# Nanobody substitutions against a Chitinophagaceae lipocalin-like protein

The target is a lipocalin-like domain-containing protein from Chitinophagaceae, possibly a single domain of it.

Target sequence: MKTASRLLALLCLCALFSCRAEPVDYNDNTAAYLTMGQWKVRECVGDGVPAADLTAYSLQFTNDGHFTARRNGQVLEGNWDLRRHPDGQSLQLRLDDSNNELAPVSNTWSLRYSDPNELKLERSGAALHLGRP

Starting nanobody (VHH): EVQLVESGGGVVQPGGSLRLSCVASRIDFSDEGMAWYRQTPGNQRDWLATIQASGYLFYADSVKGRFTVSRDNAKNTVYLQMNSLRPEDTALYYCRDLAYGYWGQGTLVTVSS

Folding the sequences together gives this model.
Amino acid sequence: MKTASRLLALLCLCALFSCRAEPVDYNDNTAAYLTMGQWKVRECVGDGVPAADLTAYSLQFTNDGHFTARRNGQVLEGNWDLRRHPDGQSLQLRLDDSNNELAPVSNTWSLRYSDPNELKLERSGAALHLGRP
Amino acid sequence: EVQLVESGGGVVQPGGSLRLSCVASRIDFSDEGMAWYRQTPGNQRDWLATIQASGYLFYADSVKGRFTVSRDNAKNTVYLQMNSLRPEDTALYYCRDLAYGYWGQGTLVTVSS
């Protein structure tokens, strides 16, 4: 009886726990993942994101804190910095020139998830997913 | 308006050590990553080391194992500890903030016998 009762309450909490916004990306491996190889914009959606297909861009992050975004012959450059907060991590992205379609990416993004193959980022009203090419 | 001031440069013999400091004048600096560069006359600045705001560290191969970057956020300061210095480490050393890309004025390190 106690096991069934606790299981019911724990199952409800465990189901919500697996969906809750706990910062599971506190590990310091995110910087290593970012700088290994190239990334594709898998999705960029939300407020202020233009209709332009941002999934055509690939990103490369380098150890000196620079990044590049490429689409065919177009190259955009900027800076990145991974930041630590009491409630998680964020990725600051800042384009050198924000007069372009990637301007919505030039922002500070809360880090929701990271592993060697994918990063999930969000801010109020927007989401940015990065994956491998 | 980040203002970065490097210090700690000087003249040392080969095999010696120096510790450089970079003090930032921004109150919100504690969440900001920093990088160290050096430059010899007539050349572009070479990246040496990065400390991300998270504390994650990167080093150029030429200095890995000899140089160590660290930070003291209470003092808005980033350090570059340089050990086993060689004549080819003679350069003007700069720090740079990652968020805005500002540079300091540099501090001179001379390694000569």

Every structure and outcome here comes from computation, and no affinity has been measured.

## CDR1 and CDR2

The first mutant combines G33R in the nanobody's CDR1 with Y56F and F58H in CDR2, numbering sequentially along the chain. The starting design has no reliable placement on the target, so the old residues have no known partners. Predicted binding is reduced. The mutant cannot be placed either, and the loss cannot be assigned to any one substitution.

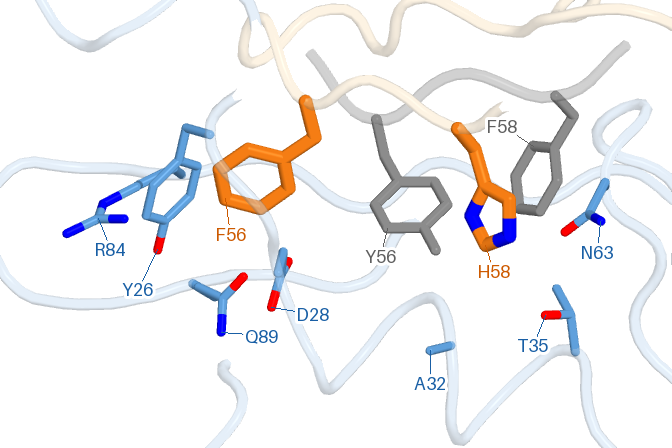
F58H and Y56F near target D28, T35, N63 and R84, with old side chains in gray, new ones in orange and target residues in blue. Each close-up shows one of several predicted models, with close polar atoms joined by dashes; the discussion ignores those that don't recur across predictions.

Back on the starting design, S54W replaces a small CDR2 serine, whose contacts are undefined, with the largest aromatic side chain. This is predicted to diminish binding. The extra bulk may be hard to accommodate, though the model is too uncertain to show a clash.

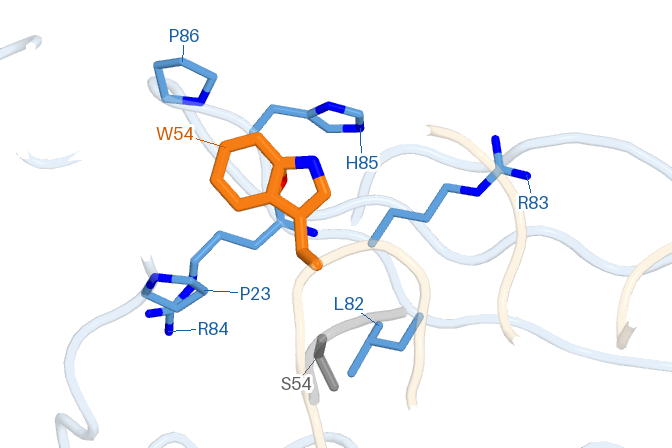
S54W beside target L82, R83, R84 and H85.

Q52Y, S54N and F58M together alter three CDR2 residues with no established partners, adding a ring at one position and removing one at another. Predicted binding is reduced. No dependable interface appears, and the three effects cannot be separated.

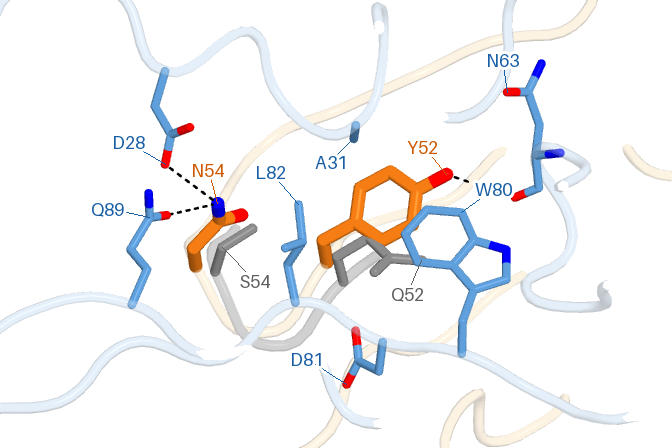
S54N and Q52Y with target W80, D81, L82 and Q89.

## CDR3 and its companion loops

L98N trades a CDR3 leucine, whose surroundings on the target are unknown, for a polar amide. The substitution is predicted to diminish binding. The nanobody may miss the hydrophobic side chain, but there are no trustworthy contacts to confirm that.

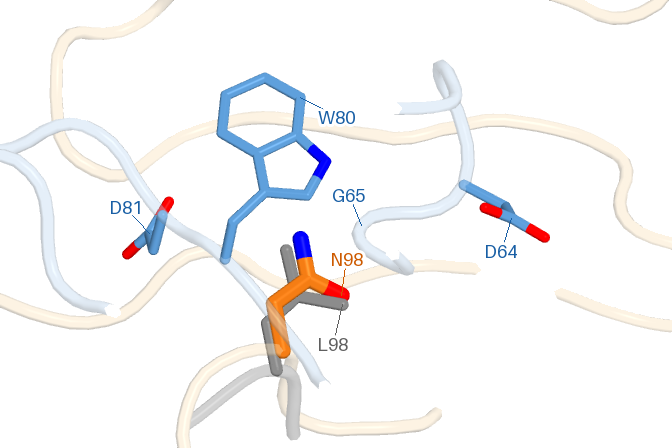
L98N near target D64, G65, W80 and D81.

The next mutant pairs E32Q and G33F in CDR1 with L98Y in CDR3, removing a negative charge and adding two rings at positions with no assigned contacts. Here predicted binding is reduced. The added aromatic surface does not settle the nanobody onto a site.

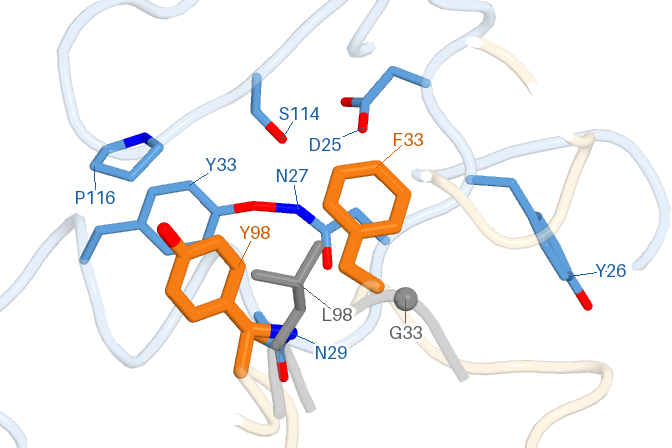
L98Y and G33F near target Y26, N27, Y33 and P116, with the old binder laid onto the new pose.

L98P puts proline in place of the same unplaced leucine, restricting the CDR3 backbone and removing its amide hydrogen. Predicted binding is reduced. A change in loop shape is plausible, but the complex is too poorly defined to tell.

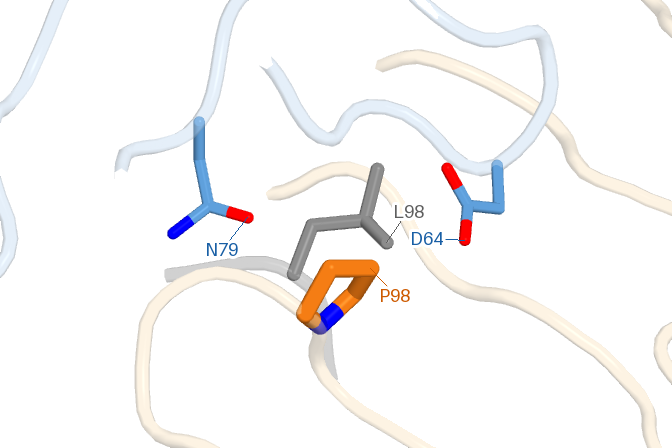
L98P with target D64 and N79.

Farther along CDR3, Y100D exchanges a tyrosine with no known partner for a short acid. It is predicted to diminish binding. The orientation stays uncertain, so the cost could come from losing the ring or from adding the charge.

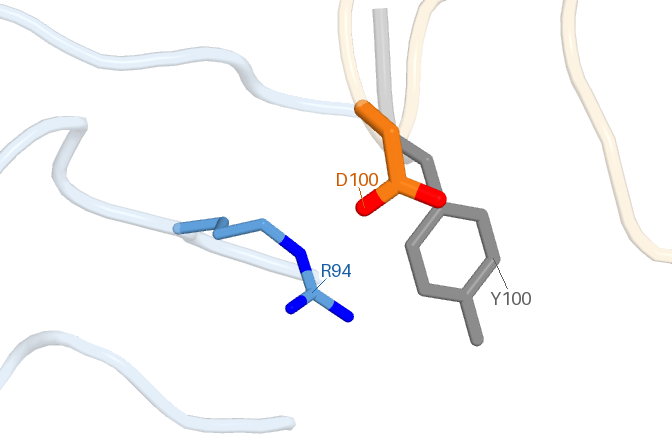
Y100D beside target R94.

L98Q offers a longer amide at position 98, where the leucine still has no defined contacts. Predicted binding is reduced, and the placement remains ambiguous. Like asparagine, glutamine appears to be a poor stand-in for this leucine.

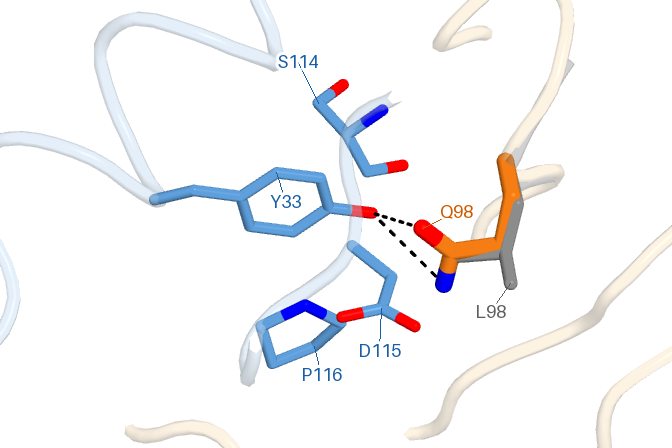
L98Q near target Y33, S114, D115 and P116, with the old binder laid onto the new pose.

In CDR2, S54Q lengthens the unplaced serine while keeping it neutral and polar. This is predicted to diminish binding. No convincing complex forms, although the result shared with tryptophan suggests that length may be a problem here.

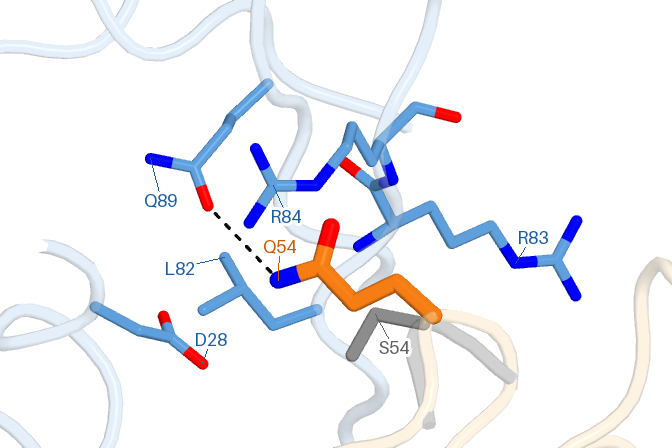
S54Q with target L82, R83, R84 and Q89.

Another mutant combines S54N in CDR2 with R96L and A99I in CDR3, none of whose original residues has a defined partner. Predicted binding is greatly improved, and this becomes the best design so far, with all three substitutions carried forward.

The nanobody now sits convincingly on the target strand running from N79 to R84. Its N54 makes a backbone-to-backbone hydrogen bond with target L82, lies against L82, R83 and R84, and hydrogen bonds to Q89. Its I99 rests on target N79, W80, D81, Q92 and R94, with a hydrogen bond from its backbone to R94. L96 makes no persistent contact. Isoleucine can cover more of a strand's surface than alanine, which may help, but this mutant cannot apportion the credit.

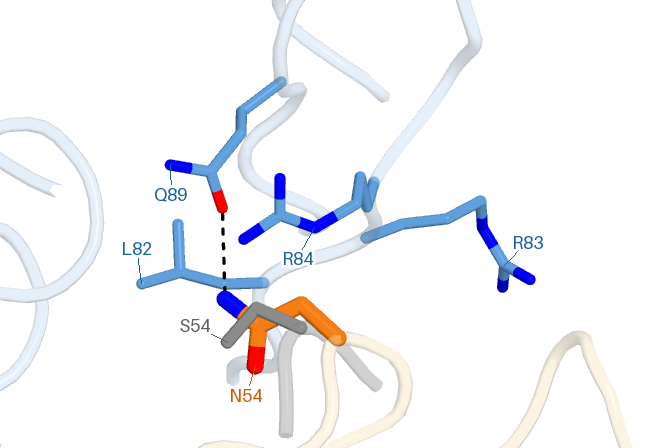
S54N against target L82, R83, R84 and Q89.

## Along the target strand from W80 to R84

N54E puts an acid in place of the asparagine that pairs with the backbone of target L82, touches R83 and R84, and bonds to Q89. Predicted binding is sharply reduced, and the defined pose is lost. Two nearby target arginines might seem to invite glutamate, so simple charge matching does not explain this. As with glutamine and tryptophan, the side chain may be too long for a position where the two backbones meet.

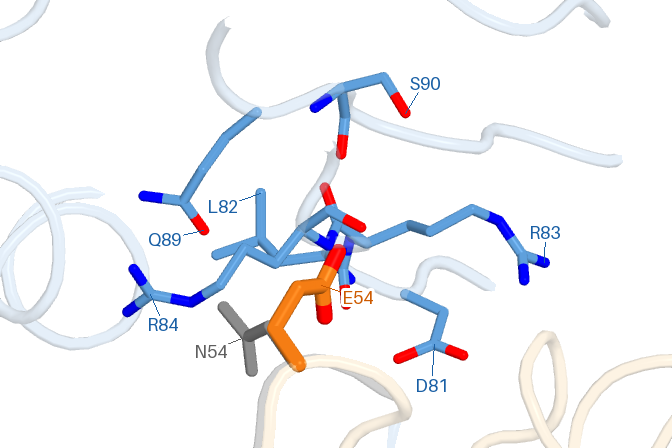
N54E near target L82, R83, R84 and Q89, with the variant laid onto the earlier design's pose.

D31R reverses a charge in CDR1. In the best design so far, D31 lies against target R83, forming a salt bridge with it and a hydrogen bond through the nanobody backbone. The reversal is predicted to diminish binding severely, and the nanobody can no longer be placed with confidence. The likely reason is that an attractive pair has become two positive charges side by side.

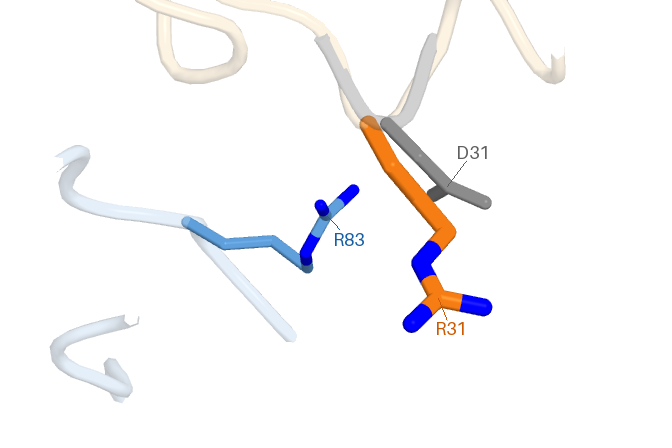
D31R facing target R83, with the variant laid onto the earlier design's pose.

L98A trims the CDR3 leucine, which only grazes target D64, G65, N79, W80 and D81. Predicted binding is greatly reduced, with no reliable pose remaining. Such light contacts do not account for so large a loss. Leucine may instead support the shape of CDR3, which would also fit the results with asparagine, glutamine, proline and the tyrosine-containing mutant.

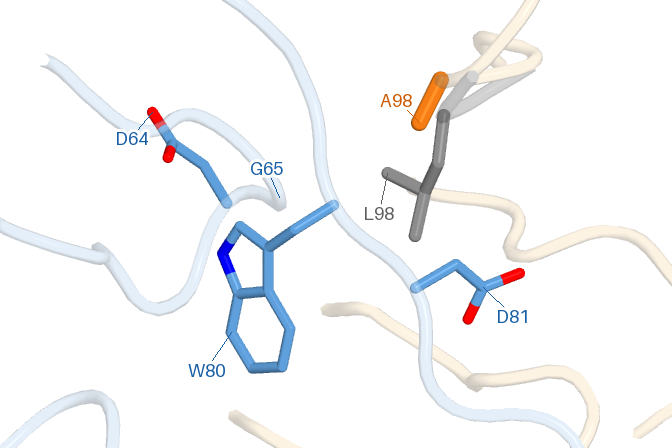
L98A near target D64, G65, W80 and D81, with the variant laid onto the earlier design's pose.

Q52L replaces a CDR2 glutamine that rests against target W80 with a nonpolar residue of similar size. Predicted binding is improved, and the substitution joins the best design so far. L52 keeps the contact with W80 and also reaches target L82. Those two residues offer a hydrophobic patch, which probably suits leucine better than an amide that made no hydrogen bond to the target.

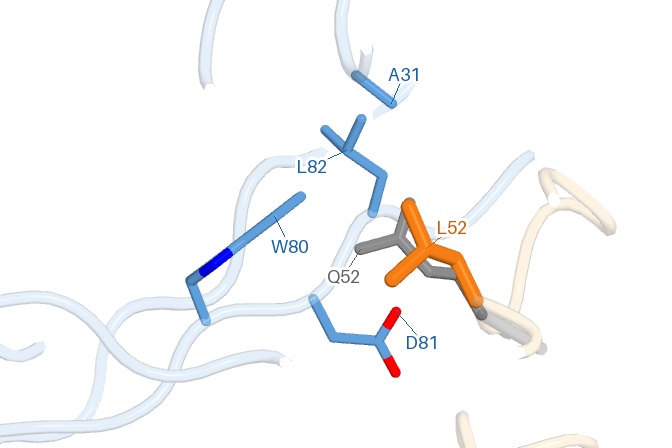
Q52L with target A31, W80, D81 and L82.

## The strand and the loop at N63 and D64

N54S restores the starting serine. In the best design so far, N54 pairs with the backbone of target L82, touches L82 and R83, and hydrogen bonds to Q89. Predicted binding is essentially unchanged, and asparagine stays. Serine keeps the backbone pairing and both packing contacts while losing the bond to Q89. That bond therefore seems dispensable, and S54N is unlikely to have driven the earlier large gain by itself.

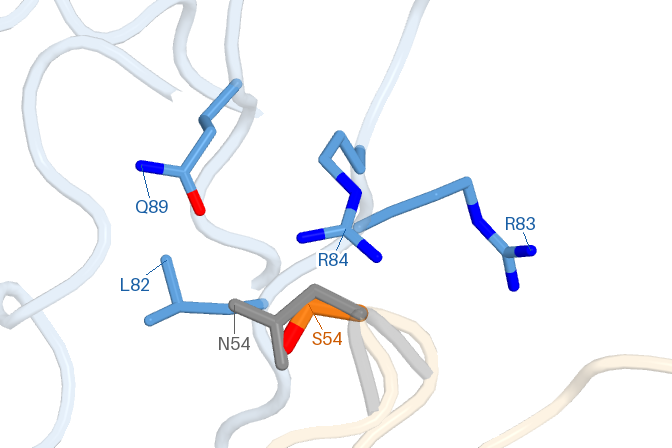
N54S beside target L82, R83, R84 and Q89.

T50Y, F58S and I99L change three contact points at once. In CDR2, T50 hydrogen bonds to the backbone of target N63, while F58 lies against target A31, T35, N63 and W80. In CDR3, I99 covers target N79, W80, D81, Q92 and R94. The combination is predicted to diminish binding greatly, and the pose becomes indeterminate. Tyrosine could crowd N63, serine gives up a broad aromatic contact, and leucine branches differently from isoleucine. Any of these could be responsible.

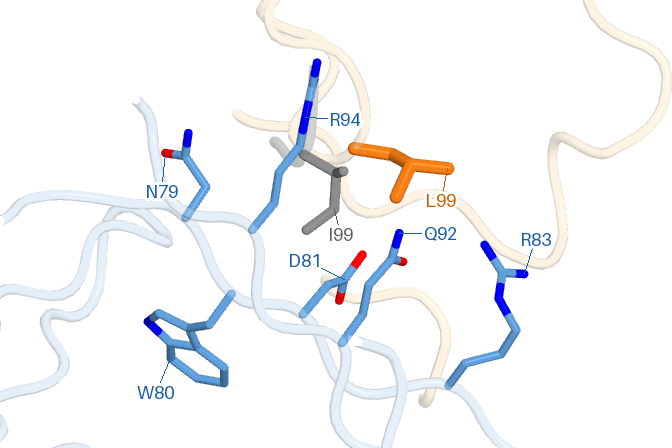
I99L near target N79, W80, D81, Q92 and R94, with the variant laid onto the earlier design's pose.

L96R returns the starting arginine to CDR3, replacing a leucine that has no lasting contact with the target. This is predicted to boost binding, and it is kept. R96 hydrogen bonds to the backbone of target D64 and to N79, and the backbone of nanobody I99 gains a hydrogen bond to N79 as well. Arginine's reach and hydrogen bond donors probably let it engage polar groups that leucine cannot use.

This reversal suggests that R96L was a handicap within the earlier triple mutant. With position 54 also accepting its original serine, A99I is the likeliest source of that mutant's gain, although it is never tested alone.

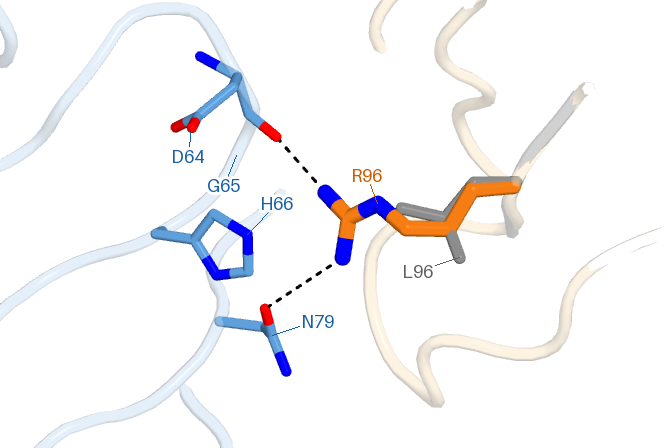
L96R with target D64, G65, H66 and N79.

## What this target wants from a binder

The best design overall differs from the start by Q52L, S54N and A99I. Its predicted binding is greatly improved over the starting nanobody, and its modelled interface is well defined.

Final nanobody: EVQLVESGGGVVQPGGSLRLSCVASRIDFSDEGMAWYRQTPGNQRDWLATILANGYLFYADSVKGRFTVSRDNAKNTVYLQMNSLRPEDTALYYCRDLIYGYWGQGTLVTVSS

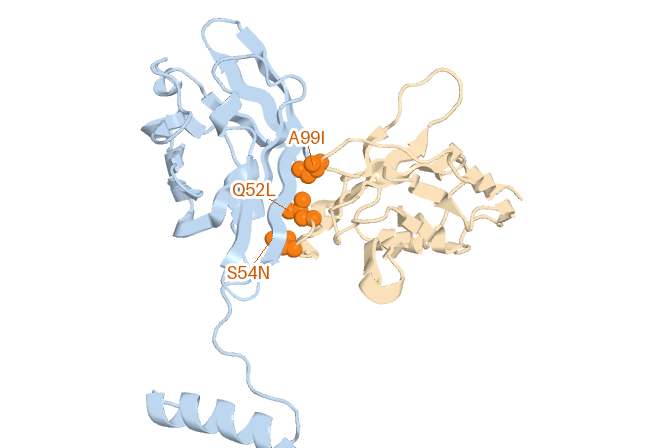
The whole final complex, with the target in pale blue, the binder in pale orange and side chains that differ from the start as orange spheres.

The predictions favor a binder that holds the target strand from N79 to R84 with backbone hydrogen bonds and nonpolar packing. The backbones of nanobody A53 and N54 pair with that of target L82, while the backbones of G33 and A53 bond to target D81. Position 54 does best with a short, neutral, polar residue, either asparagine or serine. Position 52 favors leucine over glutamine against target W80 and L82.

In CDR3, the predictions favor arginine at 96 to reach target D64 and N79, and leucine at 98 despite its slight contact. Isoleucine at 99 spreads over the strand and target Q92 and R94, with Y100 also resting on R94. In CDR1, aspartate at 31 is preferred to arginine beside target R83, although the final model keeps only its backbone hydrogen bond.

Nanobody T50 and framework W47 meet the target's N63 loop, F58 spans target A31, T35, N63 and W80, and Y56 touches A31. These are reasonable to preserve, but none is tested on its own. The predictions argue against a positive charge facing target R83, long or bulky side chains at 54, an acid at 100, and any of the tested replacements for L98.